Scientist: The target is a VRR-NUC domain-containing protein from Bacillota.

Target sequence: MEYERDVEKYLKERIEAKGGLCWKFTSPGMQGVPDRWCTLYGIQFFVELKRDSGRLSKVQKYQIQQLQHQNVPVFVIWNKEMVDRMMCALRFRREV

Starting minibinder: SISGMSDREKLRFLQRIKRDLERGMERIERRLAESDGDDDEDDELEERFLTLYGFKQVVSMHIEKALEKIARQ

Co-folded model of the target and the binder:
Amino acid sequence: MEYERDVEKYLKERIEAKGGLCWKFTSPGMQGVPDRWCTLYGIQFFVELKRDSGRLSKVQKYQIQQLQHQNVPVFVIWNKEMVDRMMCALRFRREV
Amino acid sequence: SISGMSDREKLRFLQRIKRDLERGMERIERRLAESDGDDDEDDELEERFLTLYGFKQVVSMHIEKALEKIARQ
């Protein structure tokens, strides 16, 4: 079983090891914003971390949908394997 | 790195990944439409949809980049 704090640490370490940024994201006065704002390989994106056995709240789902409709990438992540899959998807950008 | 692939091979591979993601999203949409109102099942399906959507967003960005590169050749 993986705890959310262990997944969050792994996420940050993987992104930073490749030269990216992984900042805790807050928006005073606005509920349900994603946990992390990130950049890696010239791509800006958010990460929503959830508990392995947990569910996203309705307001969290709403905020993710609003971002995705504005063409802002958002990954929903609940374990280290998904972090690795996200890293692979991001790496697909060729350096030109 | 996807070294060794031509630009067109990379594009075809990305398009296949995108289509697989879209098929998964379509299956989720059908299950939600057929749902008998089980809130836990619906929540899980919606989370899966959002997850697939996020991966598709990034794959789509790579497809656009590949198309631009091919168009310049």

Colleague: All the structures and outcomes we discuss are computed predictions, and none is an experimental measurement.

Scientist: The first trial puts p.Thr51Asn + p.Met61Lys into the binder's second helix, where Thr51 rests against target Trp78 and Met61 against target Ile43. What happens?

Colleague: Predicted affinity decreases, so the starting design remains the baseline. Asn51 hydrogen-bonds to the target's Val76 backbone and touches its Met82, while Lys61 shifts to target Pro73. A charge beside that nonpolar patch may be costly, but neither mutation is tested alone.

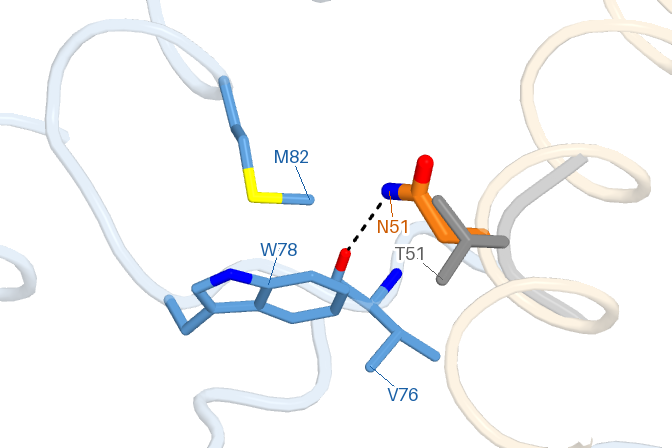
Binder mutation p.Thr51Asn, with the old side chain gray, the new one orange, and target Val76, Trp78 and Met82 blue. These views use one predicted model apiece and draw its polar contacts as dashes; only those that persist from model to model count as bonds in the text.

Scientist: What about p.Asp43His + p.Gly54Ala in the same helix? Asp43 forms a salt bridge with target Lys61, and Gly54 only grazes target Gln68, Val74 and Phe75.

Colleague: The pair is favored by the calculation and becomes the baseline. His43 hydrogen-bonds to target Arg55 and Lys61, and Ala54 meets target Phe75. Alanine may fill a small gap and steady the helix, though either mutation could supply the gain.

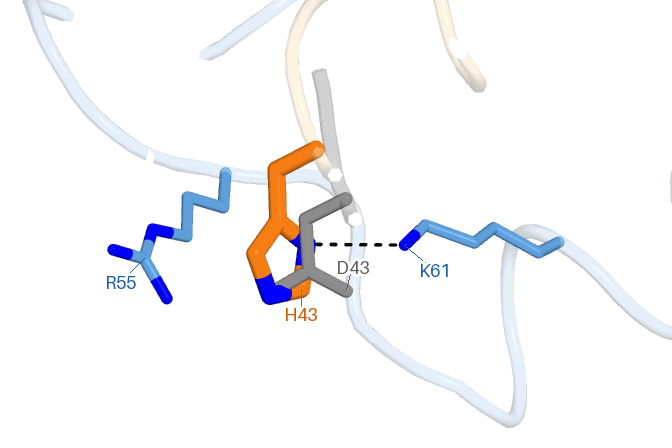
Mutation p.Asp43His beside target Arg55 and Lys61.

Scientist: Next is p.Leu50Phe + p.Thr51Asn. Leu50 touches target Ile64 and makes a backbone hydrogen bond to target Gln68. Thr51 now bonds to the target's Val76 backbone and contacts its Met82.

Colleague: Predicted affinity increases, and both mutations carry forward. Phe50 keeps the backbone bond and spreads across target Leu56, Lys61, Ile64, Gln65 and Val76. Asn51 retains the bond to Val76 and also rests against it. The ring plausibly fills this hollow better, although asparagine may contribute.

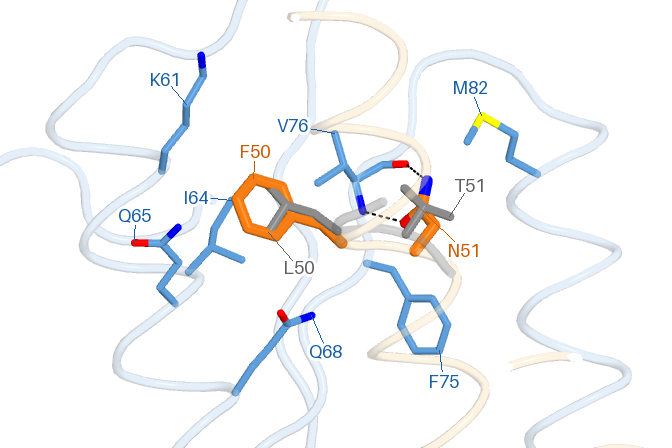
Mutations p.Leu50Phe + p.Thr51Asn with target Lys61, Ile64, Gln65, Gln68, Val76 and Met82.

Scientist: How does p.Asp40Lys + p.Glu46Tyr fare? These second-helix acids form salt bridges with target Arg55 and Lys61, respectively.

Colleague: It is strongly disfavored by the calculation. Lys40 hardly reaches Arg55, and Tyr46 lies against Lys61 without pairing with its charge. Losing both bridges while bringing a positive charge toward a basic patch probably explains the drop.

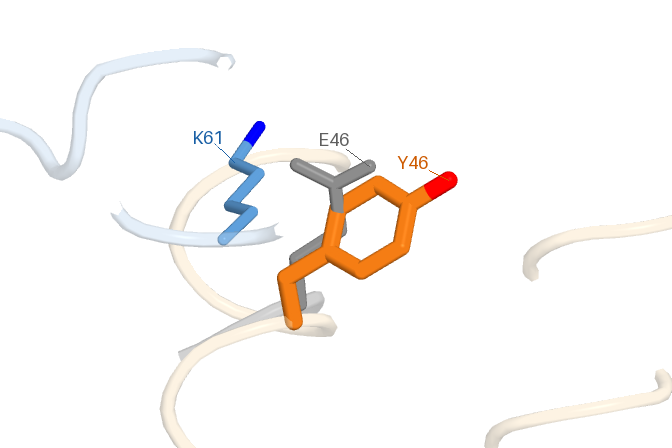
Mutation p.Glu46Tyr beside target Lys61.

Scientist: And p.Ala54Glu + p.Phe55Arg? Both original residues touch target Phe75, and Phe55 also contacts target Arg85, Met86 and Ala89.

Colleague: Predicted affinity decreases sharply. The variant cannot be placed reliably on the target, so its contacts are unknown. Two long, charged side chains are probably hard to bury against this largely hydrophobic surface.

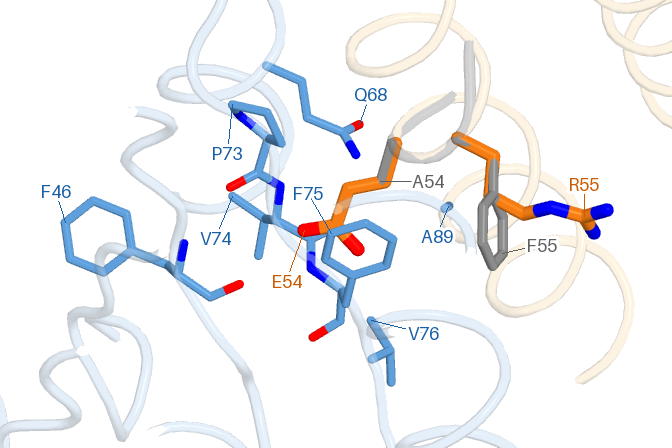
Mutations p.Ala54Glu + p.Phe55Arg laid onto the earlier design's pose, near target Gln68, Pro73, Phe75 and Ala89.

Scientist: Consider p.His43Trp + p.Val58Tyr. His43 bonds to target Arg55 and Lys61, while Val58 nestles among target Pro73, Phe75, Ala89 and Leu90.

Colleague: That design is predicted to bind much more weakly. Trp43 lies against target Gly54 and Arg55 without either hydrogen bond. Tyr58 reaches target Ile43, Leu90 and Arg93, bonding to the Leu90 backbone. Tyrosine may be too large for valine's niche, and the lost histidine bonds could also matter.

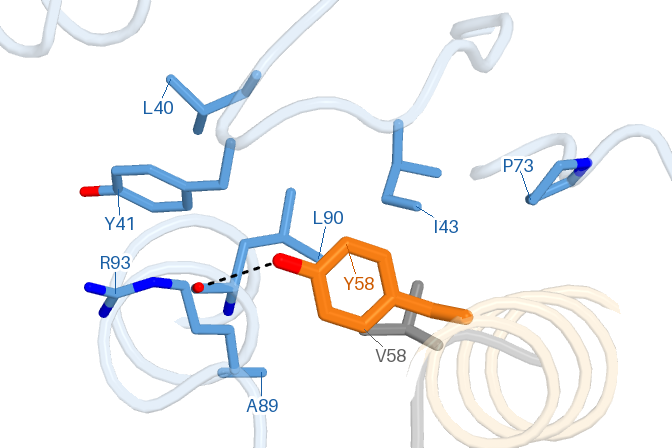
Mutation p.Val58Tyr with target Ile43, Pro73, Ala89, Leu90 and Arg93.

Scientist: The trial p.His43Asp + p.Phe50Leu restores two starting residues. His43 engages target Arg55 and Lys61, and Phe50 covers the hollow around target Ile64. What follows?

Colleague: Predicted affinity decreases. Asp43 regains its salt bridge to Lys61, but Leu50 keeps only Ile64 and the backbone bond to target Gln68. This suggests that histidine, phenylalanine or both contribute to the earlier gains, since binder Ala54 and Asn51 are still present.

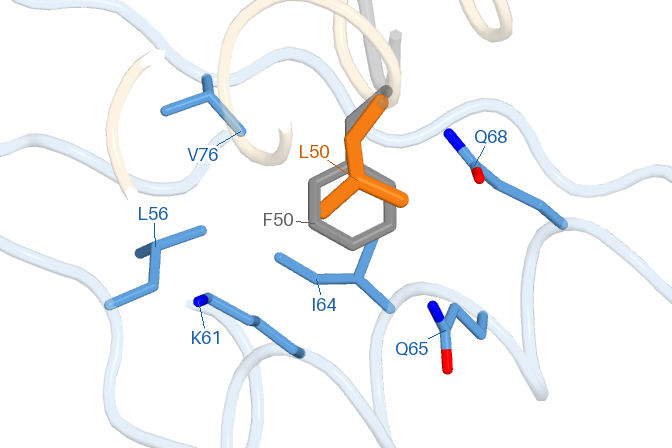
Mutation p.Phe50Leu among target Leu56, Lys61, Ile64, Gln65, Gln68 and Val76.

Scientist: What of p.Lys10Tyr + p.Lys65Met? Lys10, in the first helix, just brushes target Arg94 and Glu95. Lys65, in the second, skims target Tyr41.

Colleague: Predicted affinity is essentially unchanged, so the baseline stays. Tyr10 leans on target Arg93, and Met65 scarcely reaches target Ile43. Binder Asp7 also gains a salt bridge to Arg93, so extra contacts at this edge apparently need not bring a net benefit.

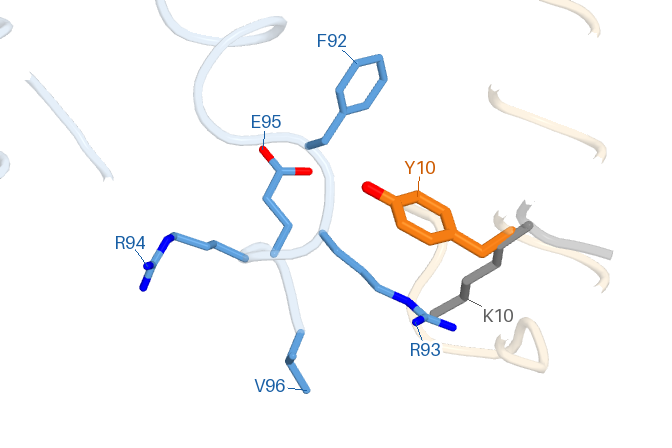
Mutation p.Lys10Tyr near target Phe92 through Val96.

Scientist: Then comes p.Leu14Asp + p.Asn51Ile. Leu14, in the first helix, touches target Phe92, and Asn51 bonds to the target's Val76 backbone.

Colleague: The pair is heavily disfavored by the calculation. Asp14 trades Phe92 for a salt bridge with target Arg93. Ile51 contacts target Trp78 and Met82, but its side chain cannot hydrogen-bond. The cost may come from lost hydrophobic cover, a backbone group left unpaired, or both.

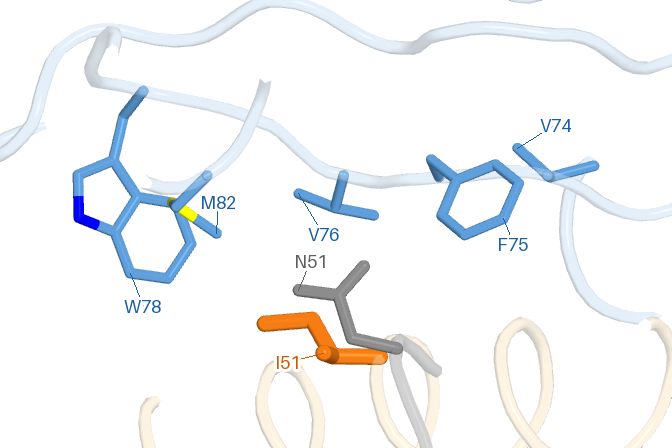
Mutation p.Asn51Ile with target Val76, Trp78 and Met82.

Scientist: How about p.Leu14Ile + p.Lys65Tyr, where Leu14 meets target Phe92 and Lys65 only grazes target Tyr41?

Colleague: Predicted affinity stays about level, and neither mutation is kept. Ile14 still touches Phe92, while Tyr65 finds no lasting partner. Isoleucine seems able to do leucine's hydrophobic job here.

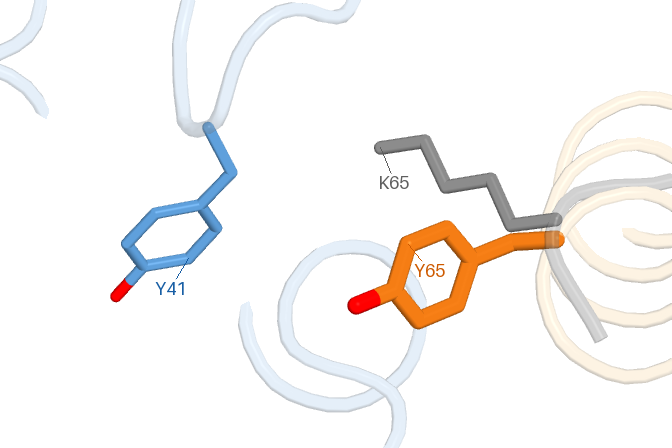
Mutation p.Lys65Tyr with target Tyr41.

Scientist: And p.Leu14Met + p.Asn51Tyr? Again, the original residues contact target Phe92 and Val76, respectively.

Colleague: This variant is predicted to bind far more weakly. Met14 preserves the Phe92 contact. Tyr51 leaves Val76 for target Ile77 and Met82, bonding to the latter's backbone. Tyrosine is the likelier cause, as it shares isoleucine's loss of the Val76 bond, but neither trial isolates binder position 51.

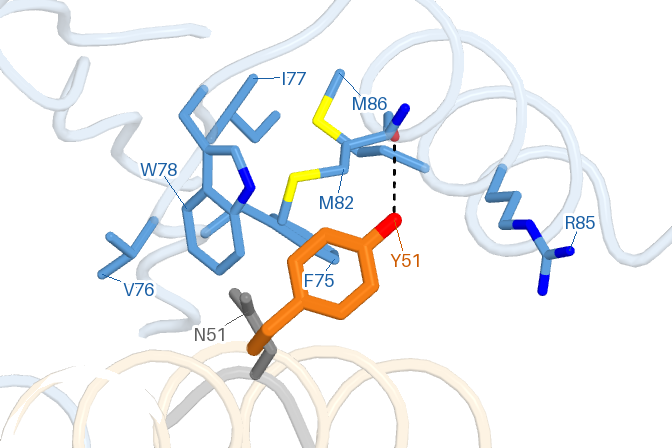
Mutation p.Asn51Tyr beside target Val76, Ile77, Trp78 and Met82.

Scientist: What does p.Asp39Glu + p.Ala54Ser do? Asp39 sits in a binder loop, hardly touching target Arg55, and Ala54 rests on target Phe75.

Colleague: It is neither favored nor disfavored by the calculation, so the baseline holds. Glu39 has no stable contact. Ser54 touches target Pro73 and Phe75 and hydrogen-bonds to the target's Gln68 and Val74 backbone. Those bonds may only repay the cost of stripping water from its hydroxyl.

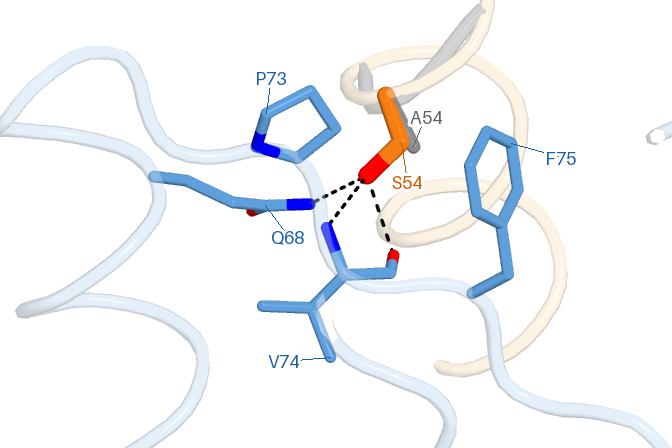
Mutation p.Ala54Ser with target Gln68, Pro73, Val74 and Phe75.

Scientist: Next is p.Met5Lys + p.Met61Ala. Met5, in the binder's opening loop, has no regular target partner, while Met61 touches target Ile43 and Pro73.

Colleague: Predicted affinity is about the same, and the pair is set aside. Lys5 also stays free, and Ala61 only brushes Ile43. The methionine contacts seem dispensable, so their loss alone is unlikely to explain the first trial.

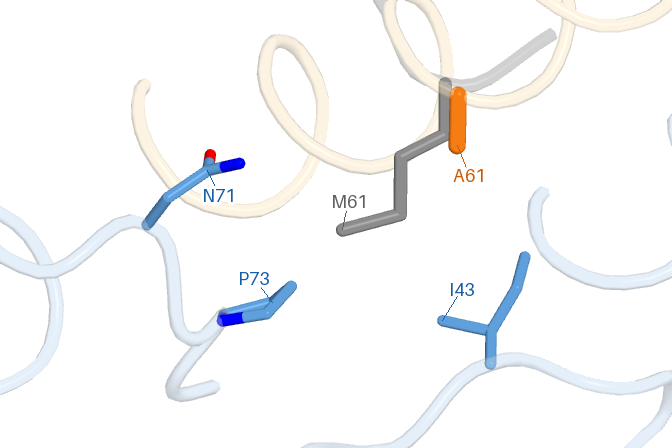
Mutation p.Met61Ala near target Ile43, Asn71 and Pro73.

Scientist: What about p.Tyr53Asn + p.His62Thr in the second helix? Tyr53 lies against target Gln68. His62 touches target Phe92 and bonds to the target's Ala89 backbone.

Colleague: The design is predicted to bind more tightly and becomes the baseline. Asn53 adds a hydrogen bond to Gln68, and Thr62 contacts target Phe92, Arg93 and Val96. Binder Ser1 and Ile2 also gain bonds to target Glu95. The smaller threonine may let the target's tail settle closer, though the amide pairing at Asn53 could matter as much.

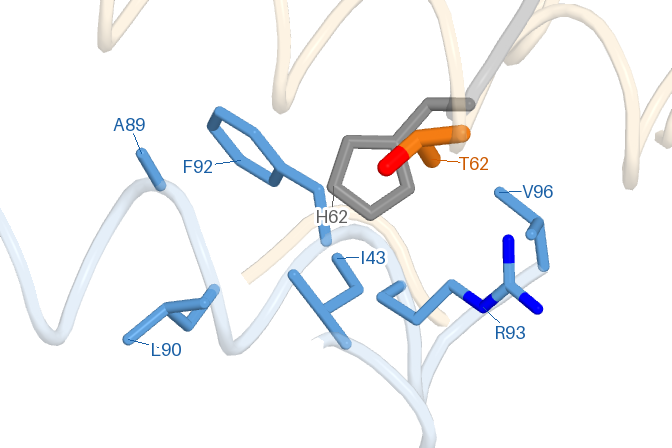
Mutation p.His62Thr with target Ala89, Phe92, Arg93 and Val96.

Scientist: Now take p.Ile2Arg + p.Phe50Ser. Ile2, in the opening loop, contacts target Phe92 and Glu95, and Phe50 fills the hollow around target Ile64.

Colleague: The pair is disfavored by the calculation. Arg2 makes no persistent contact, and binder Ser1 loses its bond to Glu95. Ser50 retains only the backbone bond to target Gln68. Reduced packing at either site could be responsible.

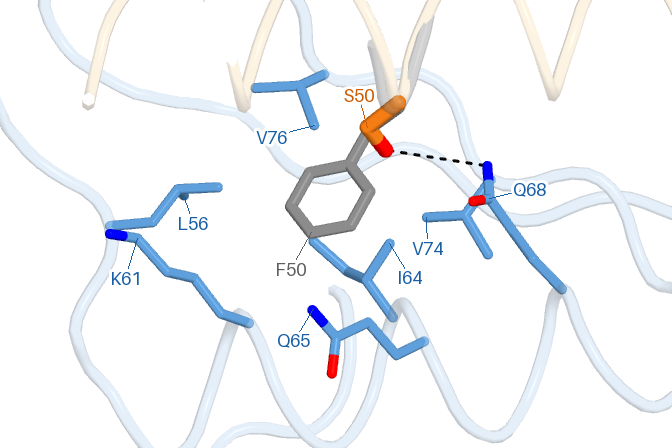
Mutation p.Phe50Ser among target Leu56, Lys61, Ile64, Gln65, Gln68 and Val76.

Scientist: And p.Phe50Trp + p.Thr62Lys? Phe50 occupies that same hollow, while Thr62 touches target Phe92, Arg93 and Val96.

Colleague: Predicted affinity decreases. Trp50 keeps most of phenylalanine's partners but loses target Val76. Lys62 retains Phe92 and bonds to the target's Leu90 backbone, giving up Arg93 and Val96. The larger ring may fit less well, or lysine may be unwelcome near the target's arginines.

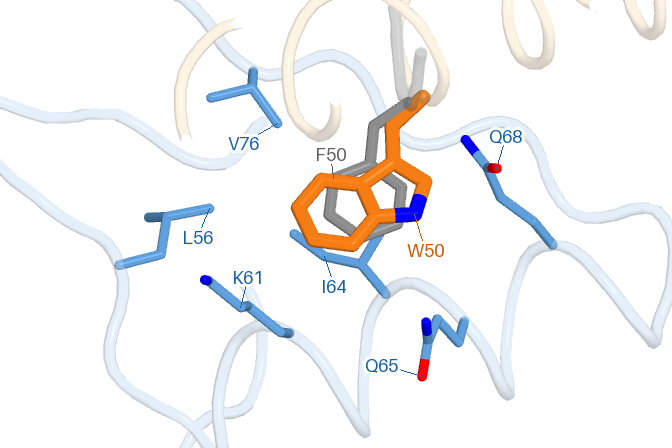
Mutation p.Phe50Trp beside target Leu56, Lys61, Ile64, Gln65, Gln68 and Val76.

Scientist: How does p.Phe50Ile + p.Val58Ile compare? Phe50 spans target Leu56, Lys61, Ile64, Gln65 and Val76, and Val58 meets target Pro73, Phe75, Ala89 and Leu90.

Colleague: Predicted affinity hardly changes, leaving the baseline in place. Ile50 rests against just Ile64 and Val76, while Ile58 keeps valine's partners and adds target Ile43. A gain at one site may offset a loss at the other, or both mutations may simply be tolerated.

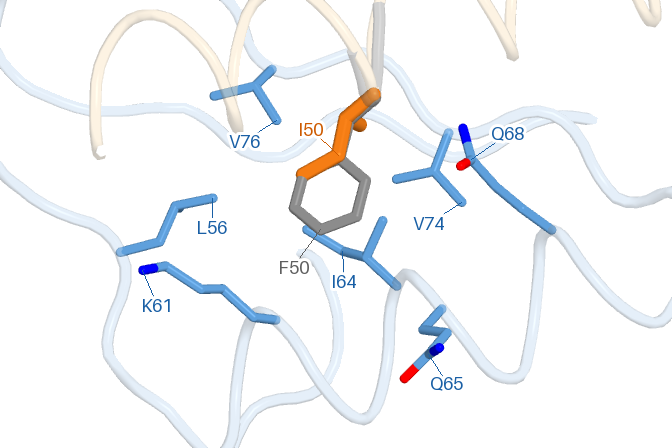
Mutation p.Phe50Ile with target Leu56, Lys61, Ile64, Gln65, Gln68 and Val76.

Scientist: Which design comes out best overall?

Colleague: The one carrying p.Asp43His + p.Leu50Phe + p.Thr51Asn + p.Tyr53Asn + p.Gly54Ala + p.His62Thr. It is predicted to bind far more tightly than the starting design, and its interface is modelled with confidence.

Final sequence: SISGMSDREKLRFLQRIKRDLERGMERIERRLAESDGDDDEDHELEERFFNLNAFKQVVSMTIEKALEKIARQ

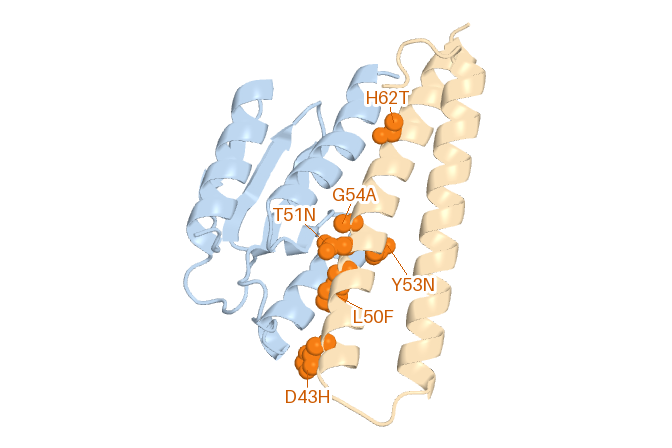
The whole final complex, with the target pale blue, the binder pale orange, and side chains that differ from the start as orange spheres.

Scientist: So what does this target want from a binder?

Colleague: The predictions favor a helix with a hydrophobic center and well-placed polar groups, though paired mutations make each position's role an inference. At the center, they favor binder Phe50 in the hollow around target Ile64, with isoleucine comparable when position 58 is also isoleucine. Around target Phe75, they favor a small alanine or serine at binder position 54, the retained Phe55, and a compact, branched side chain at 58.

Among polar contacts, they favor binder Asn51 bonding to the target's Val76 backbone, Asn53 facing target Gln68, and Asp40, His43 and Glu46 meeting the target's Arg55 and Lys61. Near target Phe92, they favor a hydrophobic residue at binder position 14 and threonine at 62. Binder positions 10, 61 and 65 appear permissive, at least before the target's tail draws closer.

The changes to avoid, on these predictions, are putting charges on the hydrophobic contacts, removing the acids that face the basic patch, shrinking binder position 50 to serine, and placing oversized rings at 50, 51 or 58.